A binder for this site on the DUF982 domain-containing protein from Shinella has to satisfy two kinds of chemistry. The target's helices expose greasy side chains that favor burial, while acidic and basic groups around them need water or polar partners. Our binder is a nanobody, and its three binding loops, CDR1 to CDR3, face both demands. All structures and binding outcomes here are computed predictions, not measurements.

Target sequence: MKRGQWSEPVTFETQRHGQYRTIASAEEAAGVLIGQWPREDGKALRKACKACLDALEGLGDAETARRAFLRAADEAKVYTCDRDEMPTVRPGED

Starting nanobody: QVQLVESGGGLVQAGGSLTLSCVASGRNVNRYIIGWFRQAPGKEREFVAAIYLLVGKTNYADSVKGRFTISRDDAKNTVYLQMNSLKPEETAVYYCAAARRFYLHFRASNFQYWGQGTQVTVSS

Co-folded model of the target and the binder:
């Protein structure tokens, strides 16, 4: 059983331009926020990290962690999108 | 990268208390998990306690919960391990370690940066 599973996934652009990742749990979100985040600090970042860790310990709601992740992404100017709307890669545009 | 320097080890009688310090320096130290590990002769390094510096969330090994407290000061550059009610089997070299990655379980192999270690000896 995945810890802190979300009903809807989140797709976001990683620090490599044009590269996207989809996550669906507080566990995955904690990994991104702690290890792969472009901001070093921030109010939304702190709240998201706490919400994710709380969800993993049964002290908080998984969907609260999802919303906090989205606010942290907004704060960090990390692009989020619907998976069905991911940019199309044209031939020769690597 | 992070540099870690431990201090505060020494000899203490069983049932006694000791506080270890870990000075962490480097760029963006707040984004690290700081952990304490210990290693008795002939054994592997064992997780003791950790703190997520950005948010202050703590984790403890079951064997020390309620007796040990991990904390940090306001400057965010020093992490403490307060050890109370010490037992002779807790005699070991205690290491401070740092990681920039999230884990559900804290293992020594998951930490990239290590201090030199400080000896704690608990006599009967």
């Amino acid at each position: 059983m995945k810890r802190g599973q979300w009903s809807e996934p989140v797709t976001f652009e990683t620090q490599r331009h044009g590269q996207y990742r989809t996550i669906a749990s507080a566990e995955e979100a904690a990994g991104v926020l702690i290890g792969q985040w472009p901001r070093e600090d921030g109010k939304a970042l702190r709240k998201a990290c706490k919400a994710c860790l709380d969800a993993l310990e049964g002290l908080g709601d998984a969907e609260t962690a999802r919303r906090a992740f989205l606010r942290a992404a907004d704060e960090a100017k990390v692009y989020t999108c619907d998976r069905d709307e991911m940019p199309t890669v044209r031939p020769g545009e690597d | 990268q992070v540099q870690l320097v431990e201090s505060g080890g020494g000899l203490v009688q069983a049932g006694g208390s000791l506080t270890l310090s870990c000075v962490a320096s480097g760029r963006n130290v707040n984004r690290y998990i700081i952990g304490w590990f210990r290693q008795a002769p002939g054994k592997e390094r064992e997780f003791v306690a950790a703190i997520y510096l950005l948010v202050g969330k703590t984790n403890y090994a079951d064997s020390v919960k309620g007796r040990f407290t991990i904390s940090r000061d306001d400057a965010k550059n020093t992490v403490y391990l307060q050890m109370n009610s010490l037992k002779p089997e807790e005699t070991a070299v205690y290491y401070c370690a740092a990681a920039r990655r999230f884990y559900l379980h804290f293992r020594a192999s998951n930490f990239q940066y290590w201090g030199q270690g400080t000896q704690v000896t608990v006599s009967s």

Numbering runs sequentially along each chain, not by an antibody scheme. Each variant is built on the best design so far, called the reference, and compared with it.

## Variant 1

We swap R to I at binder positions 31 and 101. In CDR1, R31 hydrogen-bonds to the backbone of target L33 and R39 and forms a salt bridge with target E40. In CDR3, R101 only grazes target I34.

This variant is predicted to engage the target less strongly than the starting design. No reliable pose emerges, but isoleucine's side chain cannot donate hydrogen bonds, a likely cost at position 31.

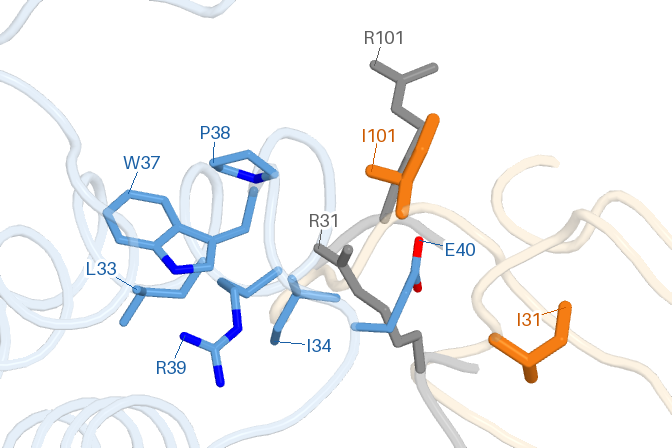
R to I at positions 31 and 101, overlaid on the reference pose near target L33, R39 and E40, with old side chains gray, new ones orange and target residues blue. Throughout, dashed lines are the polar contacts of just the one model drawn; a bond that most other predictions lack is treated as absent in the text.

## Variant 2

Consider R to S at position 31, V to T at 55 and R to K at 101. Besides the same two arginines, this replaces V55 in CDR2, which rests against target R46.

The combination hurts predicted binding badly, and its placement is uncertain. Serine is polar, but probably too short to reach the backbone that arginine holds.

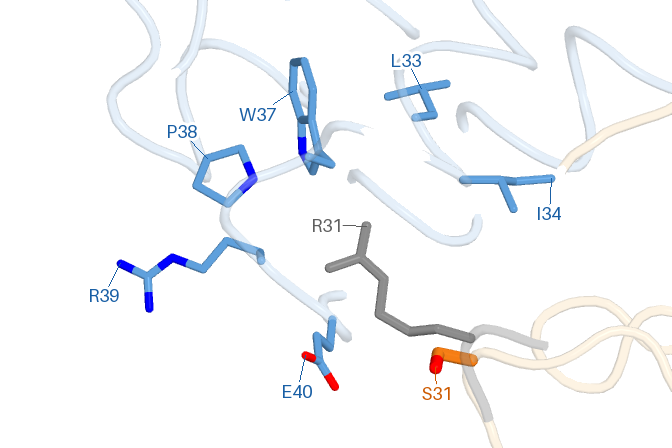
R to S at position 31, near target L33, R39 and E40.

## Variant 3

Next come R to Y at position 31 and N to R at 59. R31 bonds to the target's backbone, whereas N59 in CDR2 just brushes target E57.

With these swaps, binding should weaken sharply. There is no dependable pose to inspect, though a rigid, neutral ring may be a poor substitute for a flexible cation at 31.

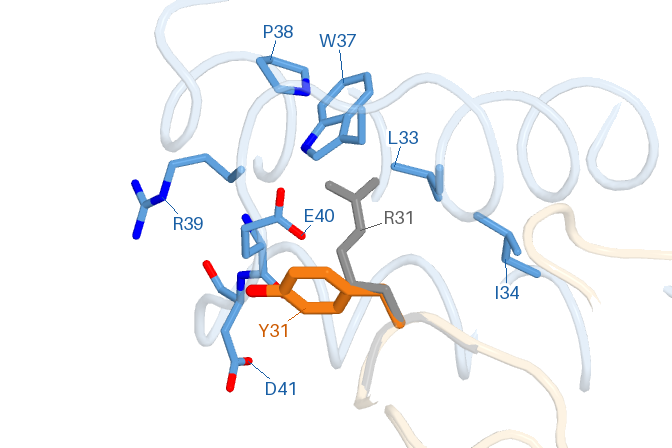
R to Y at position 31, overlaid on the reference pose near target L33, R39 and E40.

## Variant 4

We swap V to I at position 55 and K to I at 57. V55 touches target R46, while K57 lies against target L53 and pairs with target E57.

The variant is expected to bind less strongly than the reference. Its contacts are unresolved, but losing the salt bridge from 57 is a plausible cause.

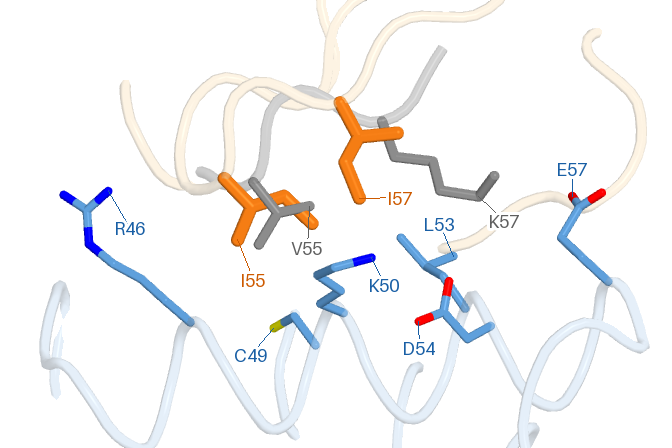
V to I at position 55 and K to I at 57, near target R46, L53 and E57.

## Variant 5

Take N to D at position 28 and Y to S at 52. N28 in CDR1 sits against target E40, and Y52 in CDR2 covers target I34 and L53.

Predicted binding suffers greatly, and no clear pose remains. Aspartate may repel target E40, serine may leave the greasy patch uncovered, or both.

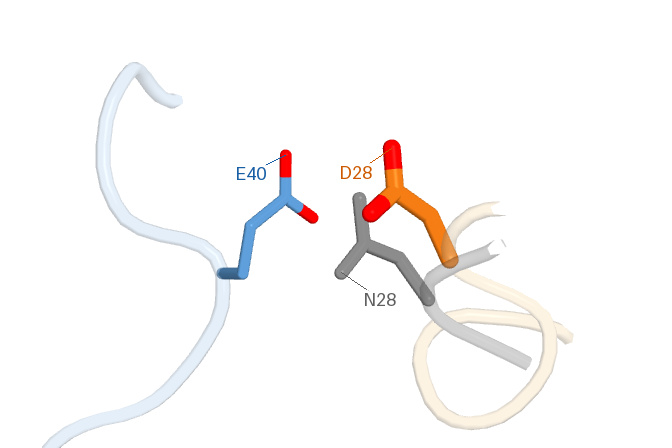
N to D at position 28, overlaid on the reference pose beside target E40.

## Variant 6

Here we swap R to W at position 31, Y to T at 52 and K to H at 57. The old residues meet the target's E40 loop, its I34 and L53 patch, and its E57, respectively.

Once these are applied, binding should become far weaker. The geometry is uncertain, though giving up two positive charges that face acidic residues probably contributes.

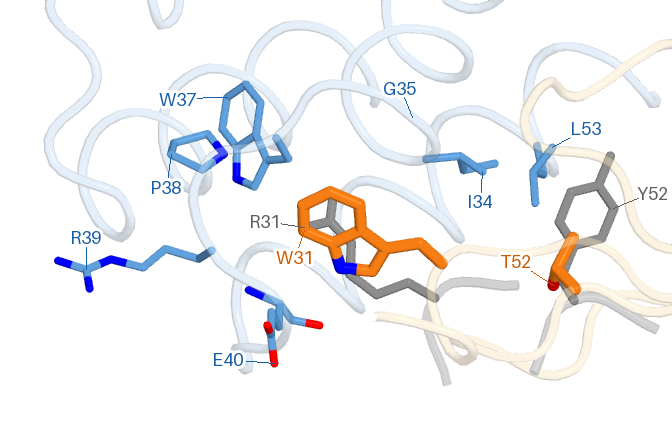
R to W at position 31 and Y to T at 52, near target I34, E40 and L53.

## Variant 7

The swaps are L to K at position 54 and R to W at 101. L54 in CDR2 nestles against target L45 and R46, and its backbone hydrogen-bonds to the latter. R101 hardly reaches the target.

This variant is modelled as binding far less strongly, with no trustworthy pose. Lysine would bring positive charge to a nonpolar contact beside target R46, a likely mismatch.

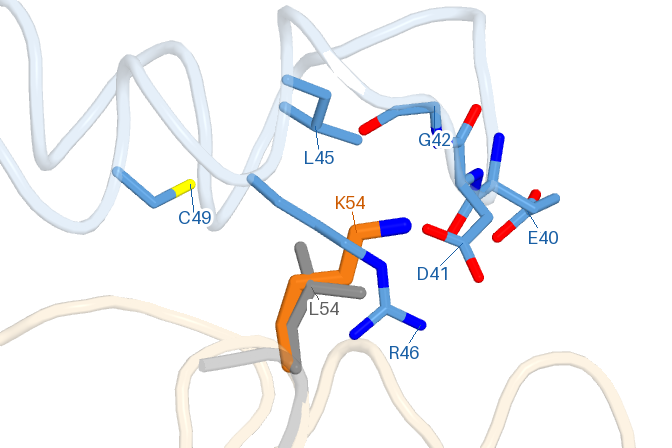
L to K at position 54, overlaid on the reference pose near target L45, R46 and C49.

## Variant 8

Let's look at Y to L at position 52 and F to Y at 102. Both old rings touch target I34 and L53, and F102 in CDR3 also meets target A30, G31 and L56.

The pair hurts predicted binding. The new contacts cannot be read reliably, but tyrosine's hydroxyl may be costly to bury on so nonpolar a surface.

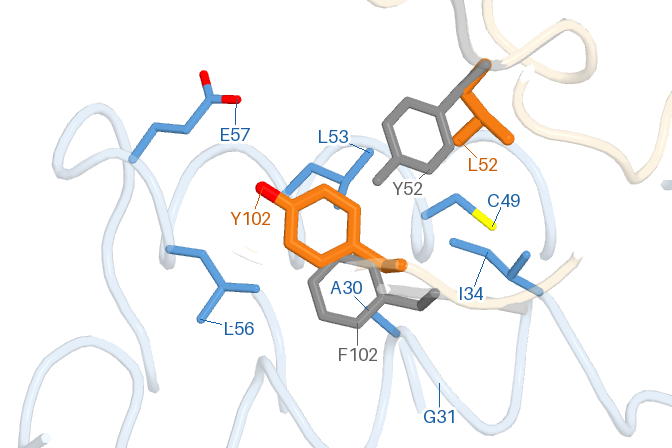
F to Y at position 102 and Y to L at 52, near target A30, I34 and L53.

## Variant 9

We swap R to G at position 31, Y to W at 52 and V to L at 55. These positions face the target's E40 loop, its I34 and L53, and its R46, respectively.

The hold on the target should loosen greatly. No convincing pose results, but glycine removes every side-chain bond at 31, and tryptophan may crowd its neighbors.

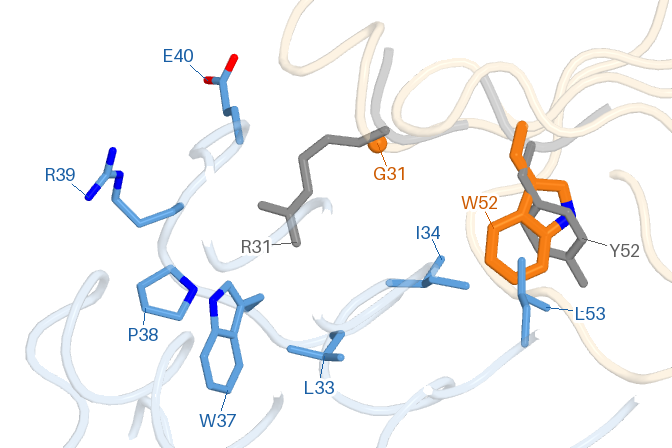
R to G at position 31 and Y to W at 52, near target I34, E40 and L53.

## Variant 10

Now come N to S at position 28 and K to R at 57. N28 leans on target E40, and K57 touches target L53 while pairing with target E57.

This variant is predicted to engage the target more strongly, and it becomes the reference. S28 hydrogen-bonds to target E40, and R57 forms salt bridges with both target D54 and E57. Arginine's broad charged tip suits neighboring acids on a helix, although either swap could supply the gain.

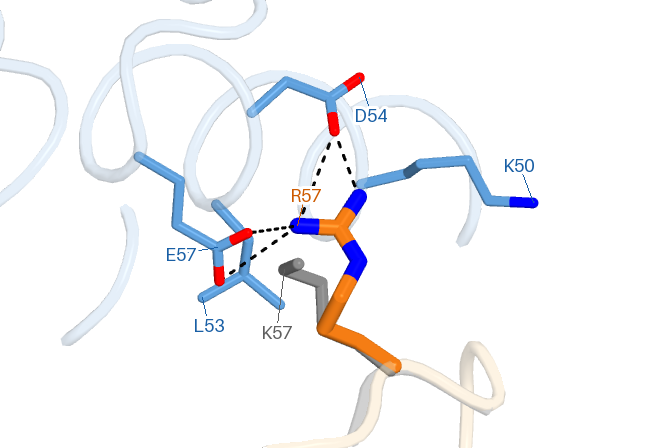
K to R at position 57, near target L53, D54 and E57.

## Variant 11

Consider Y to R at position 52 and V to I at 55. Y52 covers target I34 and L53, and V55 meets target R46.

Together they hurt computed binding, so the reference stands. R52 keeps target L53 but loses I34, while I55 extends to target K50. Less cover over the greasy patch may matter, but contacts also shift elsewhere and the cause is unclear.

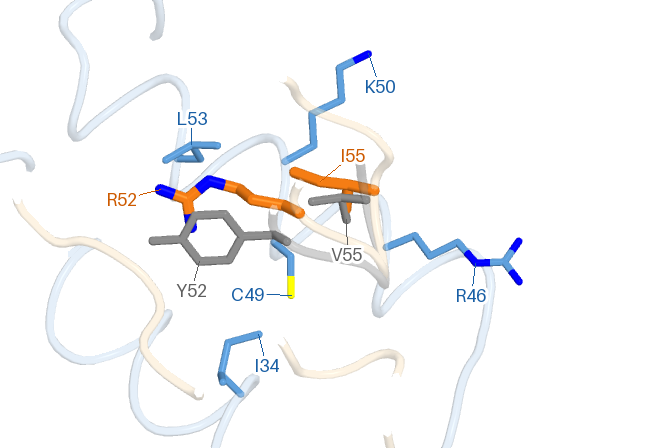
V to I at position 55 and Y to R at 52, near target I34, K50 and L53.

## Variant 12

We swap L to N at position 54, R to I at 57 and F to Y at 102. L54 touches target L45 and R46, R57 pairs with target D54 and E57, and F102 covers the patch around target I34.

With all three, binding should fall steeply. The pose is undetermined, but the chemistry looks reversed: polar groups arrive at greasy contacts, and a greasy group faces acids.

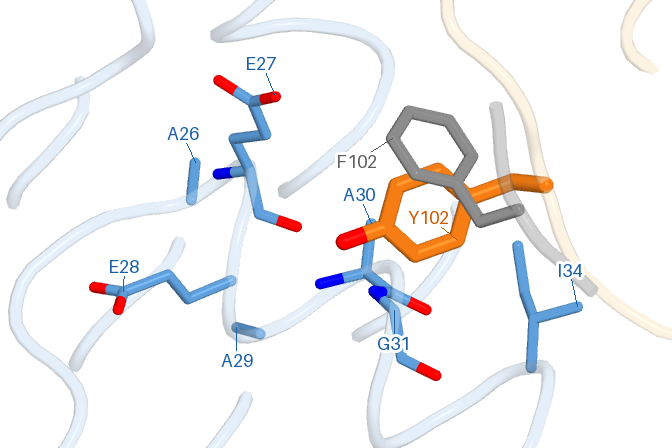
F to Y at position 102, overlaid on the reference pose near target A30, G31 and I34.

## Variant 13

Here R goes to K at positions 31 and 57. In the reference, R31 bonds to the backbone of target L33, I34 and R39, and R57 bridges target D54 and E57.

The variant is predicted to bind about as strongly as the reference, which stays in place. K31 retains the bonds to target L33 and R39, while K57 pairs only with target E57. Lysine seems able to do arginine's job at 31, though opposing effects could be cancelling.

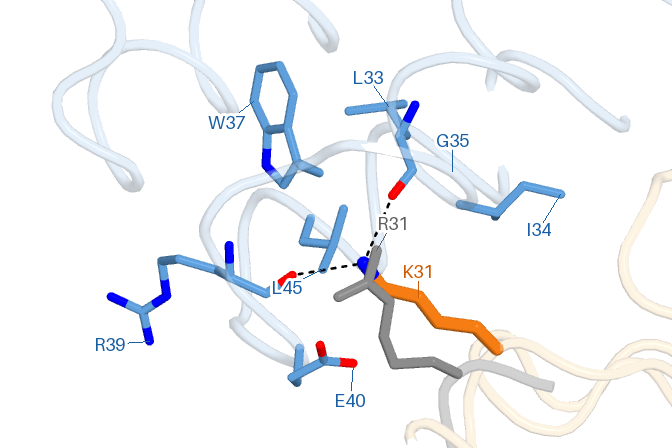
R to K at position 31, near target L33, I34, R39 and E40.

## Variant 14

Turn to S to T at position 28 and N to Y at 30. Both CDR1 residues hydrogen-bond to target E40, with N30 reaching its backbone.

These swaps reduce predicted binding and are dropped. T28 merely rests on target E40, and Y30 on target D41. Simple contact apparently fails to repay the lost hydrogen bonds.

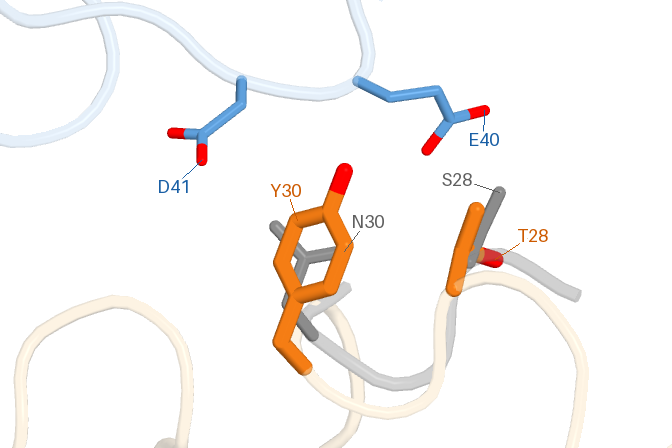
N to Y at position 30 and S to T at 28, beside target E40 and D41.

## Variant 15

We swap V to I at position 55 and F to L at 102. V55 touches target R46, and F102 lies over target A30, G31, I34 and L56.

With this pair, binding should strengthen, and both swaps carry forward. L102 keeps target A30 and I34 and trades the others for C49 and L53. I55 adds target K50, and binder L54 now reaches target C49. Since I55 also appears in the unsuccessful variant 11, leucine's fit is an attractive explanation, but neither swap is tested alone.

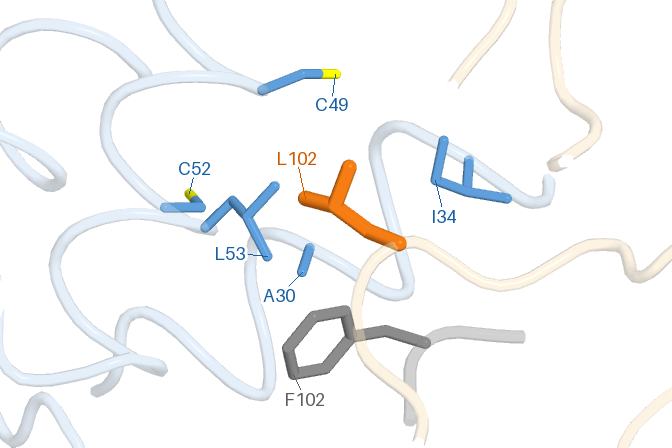
F to L at position 102, with the old binder overlaid on the new pose, near target A30, I34, C49 and L53.

## Variant 16

The swaps are L to A at position 54 and R to V at 101. L54 sits among target L45, R46 and C49, while R101 skims target I34.

This variant is expected to engage the target far less strongly, and it has no settled pose. Alanine is probably too small to fill leucine's place, although the lost arginine could also matter.

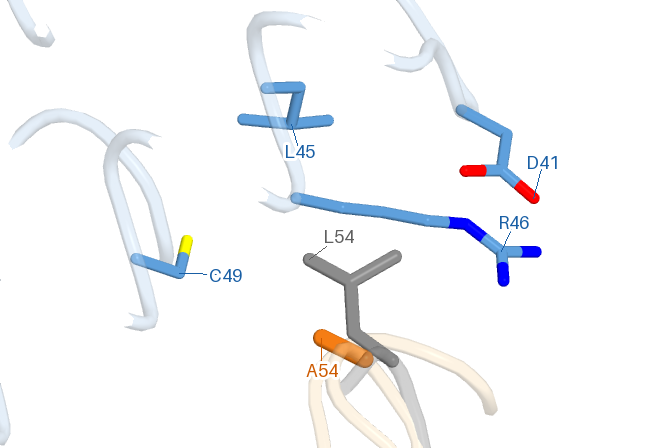
L to A at position 54, overlaid on the reference pose near target L45, R46 and C49.

## Variant 17

Let's examine R to K at position 31, Y to R at 52 and H to E at 105. R31 bonds to the backbone of target L33, R39 and E40. Y52 now touches only target L53, and H105 in CDR3 has no lasting target contact.

The trio helps predicted binding and gives a new reference. K31 keeps the bonds to target L33 and R39, R52 stays on target L53, and E105 finds no steady partner. Binder L54 gains target D41, but these contacts do not readily explain the improvement. Unlike in variant 11, the tyrosine has no contact with target I34 to lose, which may make replacing it cheaper.

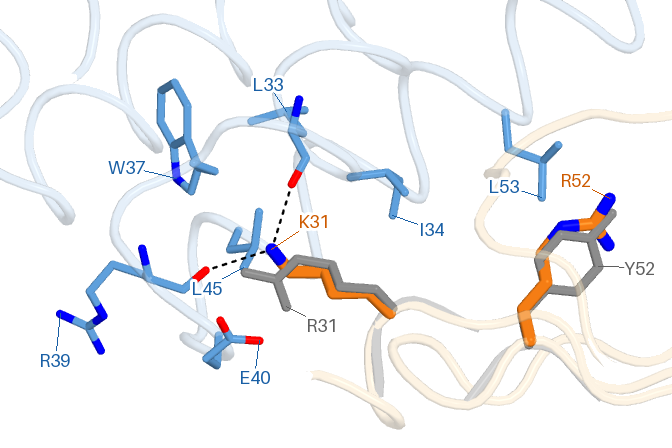
R to K at position 31 and Y to R at 52, near target L33, R39, E40 and L53.

## What the predictions favor

Variant 17 is the best design overall, with a confidently modelled interface and far stronger predicted binding than the start.

Final nanobody: QVQLVESGGGLVQAGGSLTLSCVASGRSVNKYIIGWFRQAPGKEREFVAAIRLLIGRTNYADSVKGRFTISRDDAKNTVYLQMNSLKPEETAVYYCAAARRLYLEFRASNFQYWGQGTQVTVSS

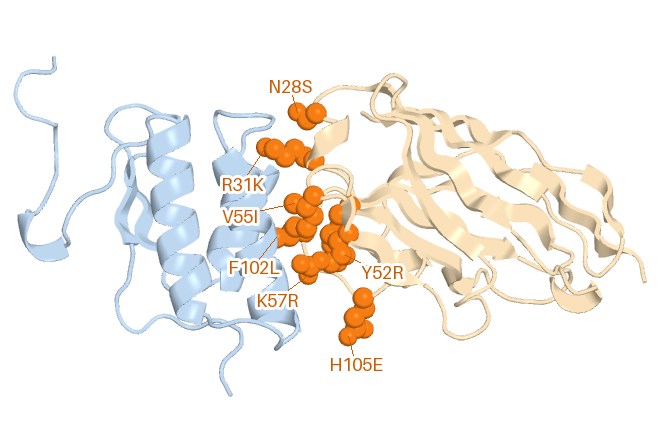
The final complex, with the target pale blue, the binder pale orange and side chains that differ from the start as orange spheres.

The predictions favor a nonpolar center with polar anchors on either side. Binder L54, I55 and L102 cover the target's helical surface around I34, L45, R46, C49 and L53, with binder Y103 alongside. On one side, a long cation at 31, either K or R, bonds to the target's backbone, as does binder R100, while small polar residues at 28 and 30 hold target E40. On the other, a cation at 57 meets target E57, and arginine also reaches target D54. Position 52 touches target L53 as either Y or R, and the better choice seems to depend on the surrounding swaps.

The predictions disfavor variants with an uncharged residue at 31 or 57, a small or polar one at 54, tyrosine at 102, or lost hydrogen bonds at 28 and 30. Every variant replacing binder R101 also fares worse, though always alongside a swap at 31 or 54. Because the swaps come in groups, these preferences are inferences, but they point the same way: keep the greasy contacts filled and nonpolar, and give the target's acids and exposed backbone partners that can reach them.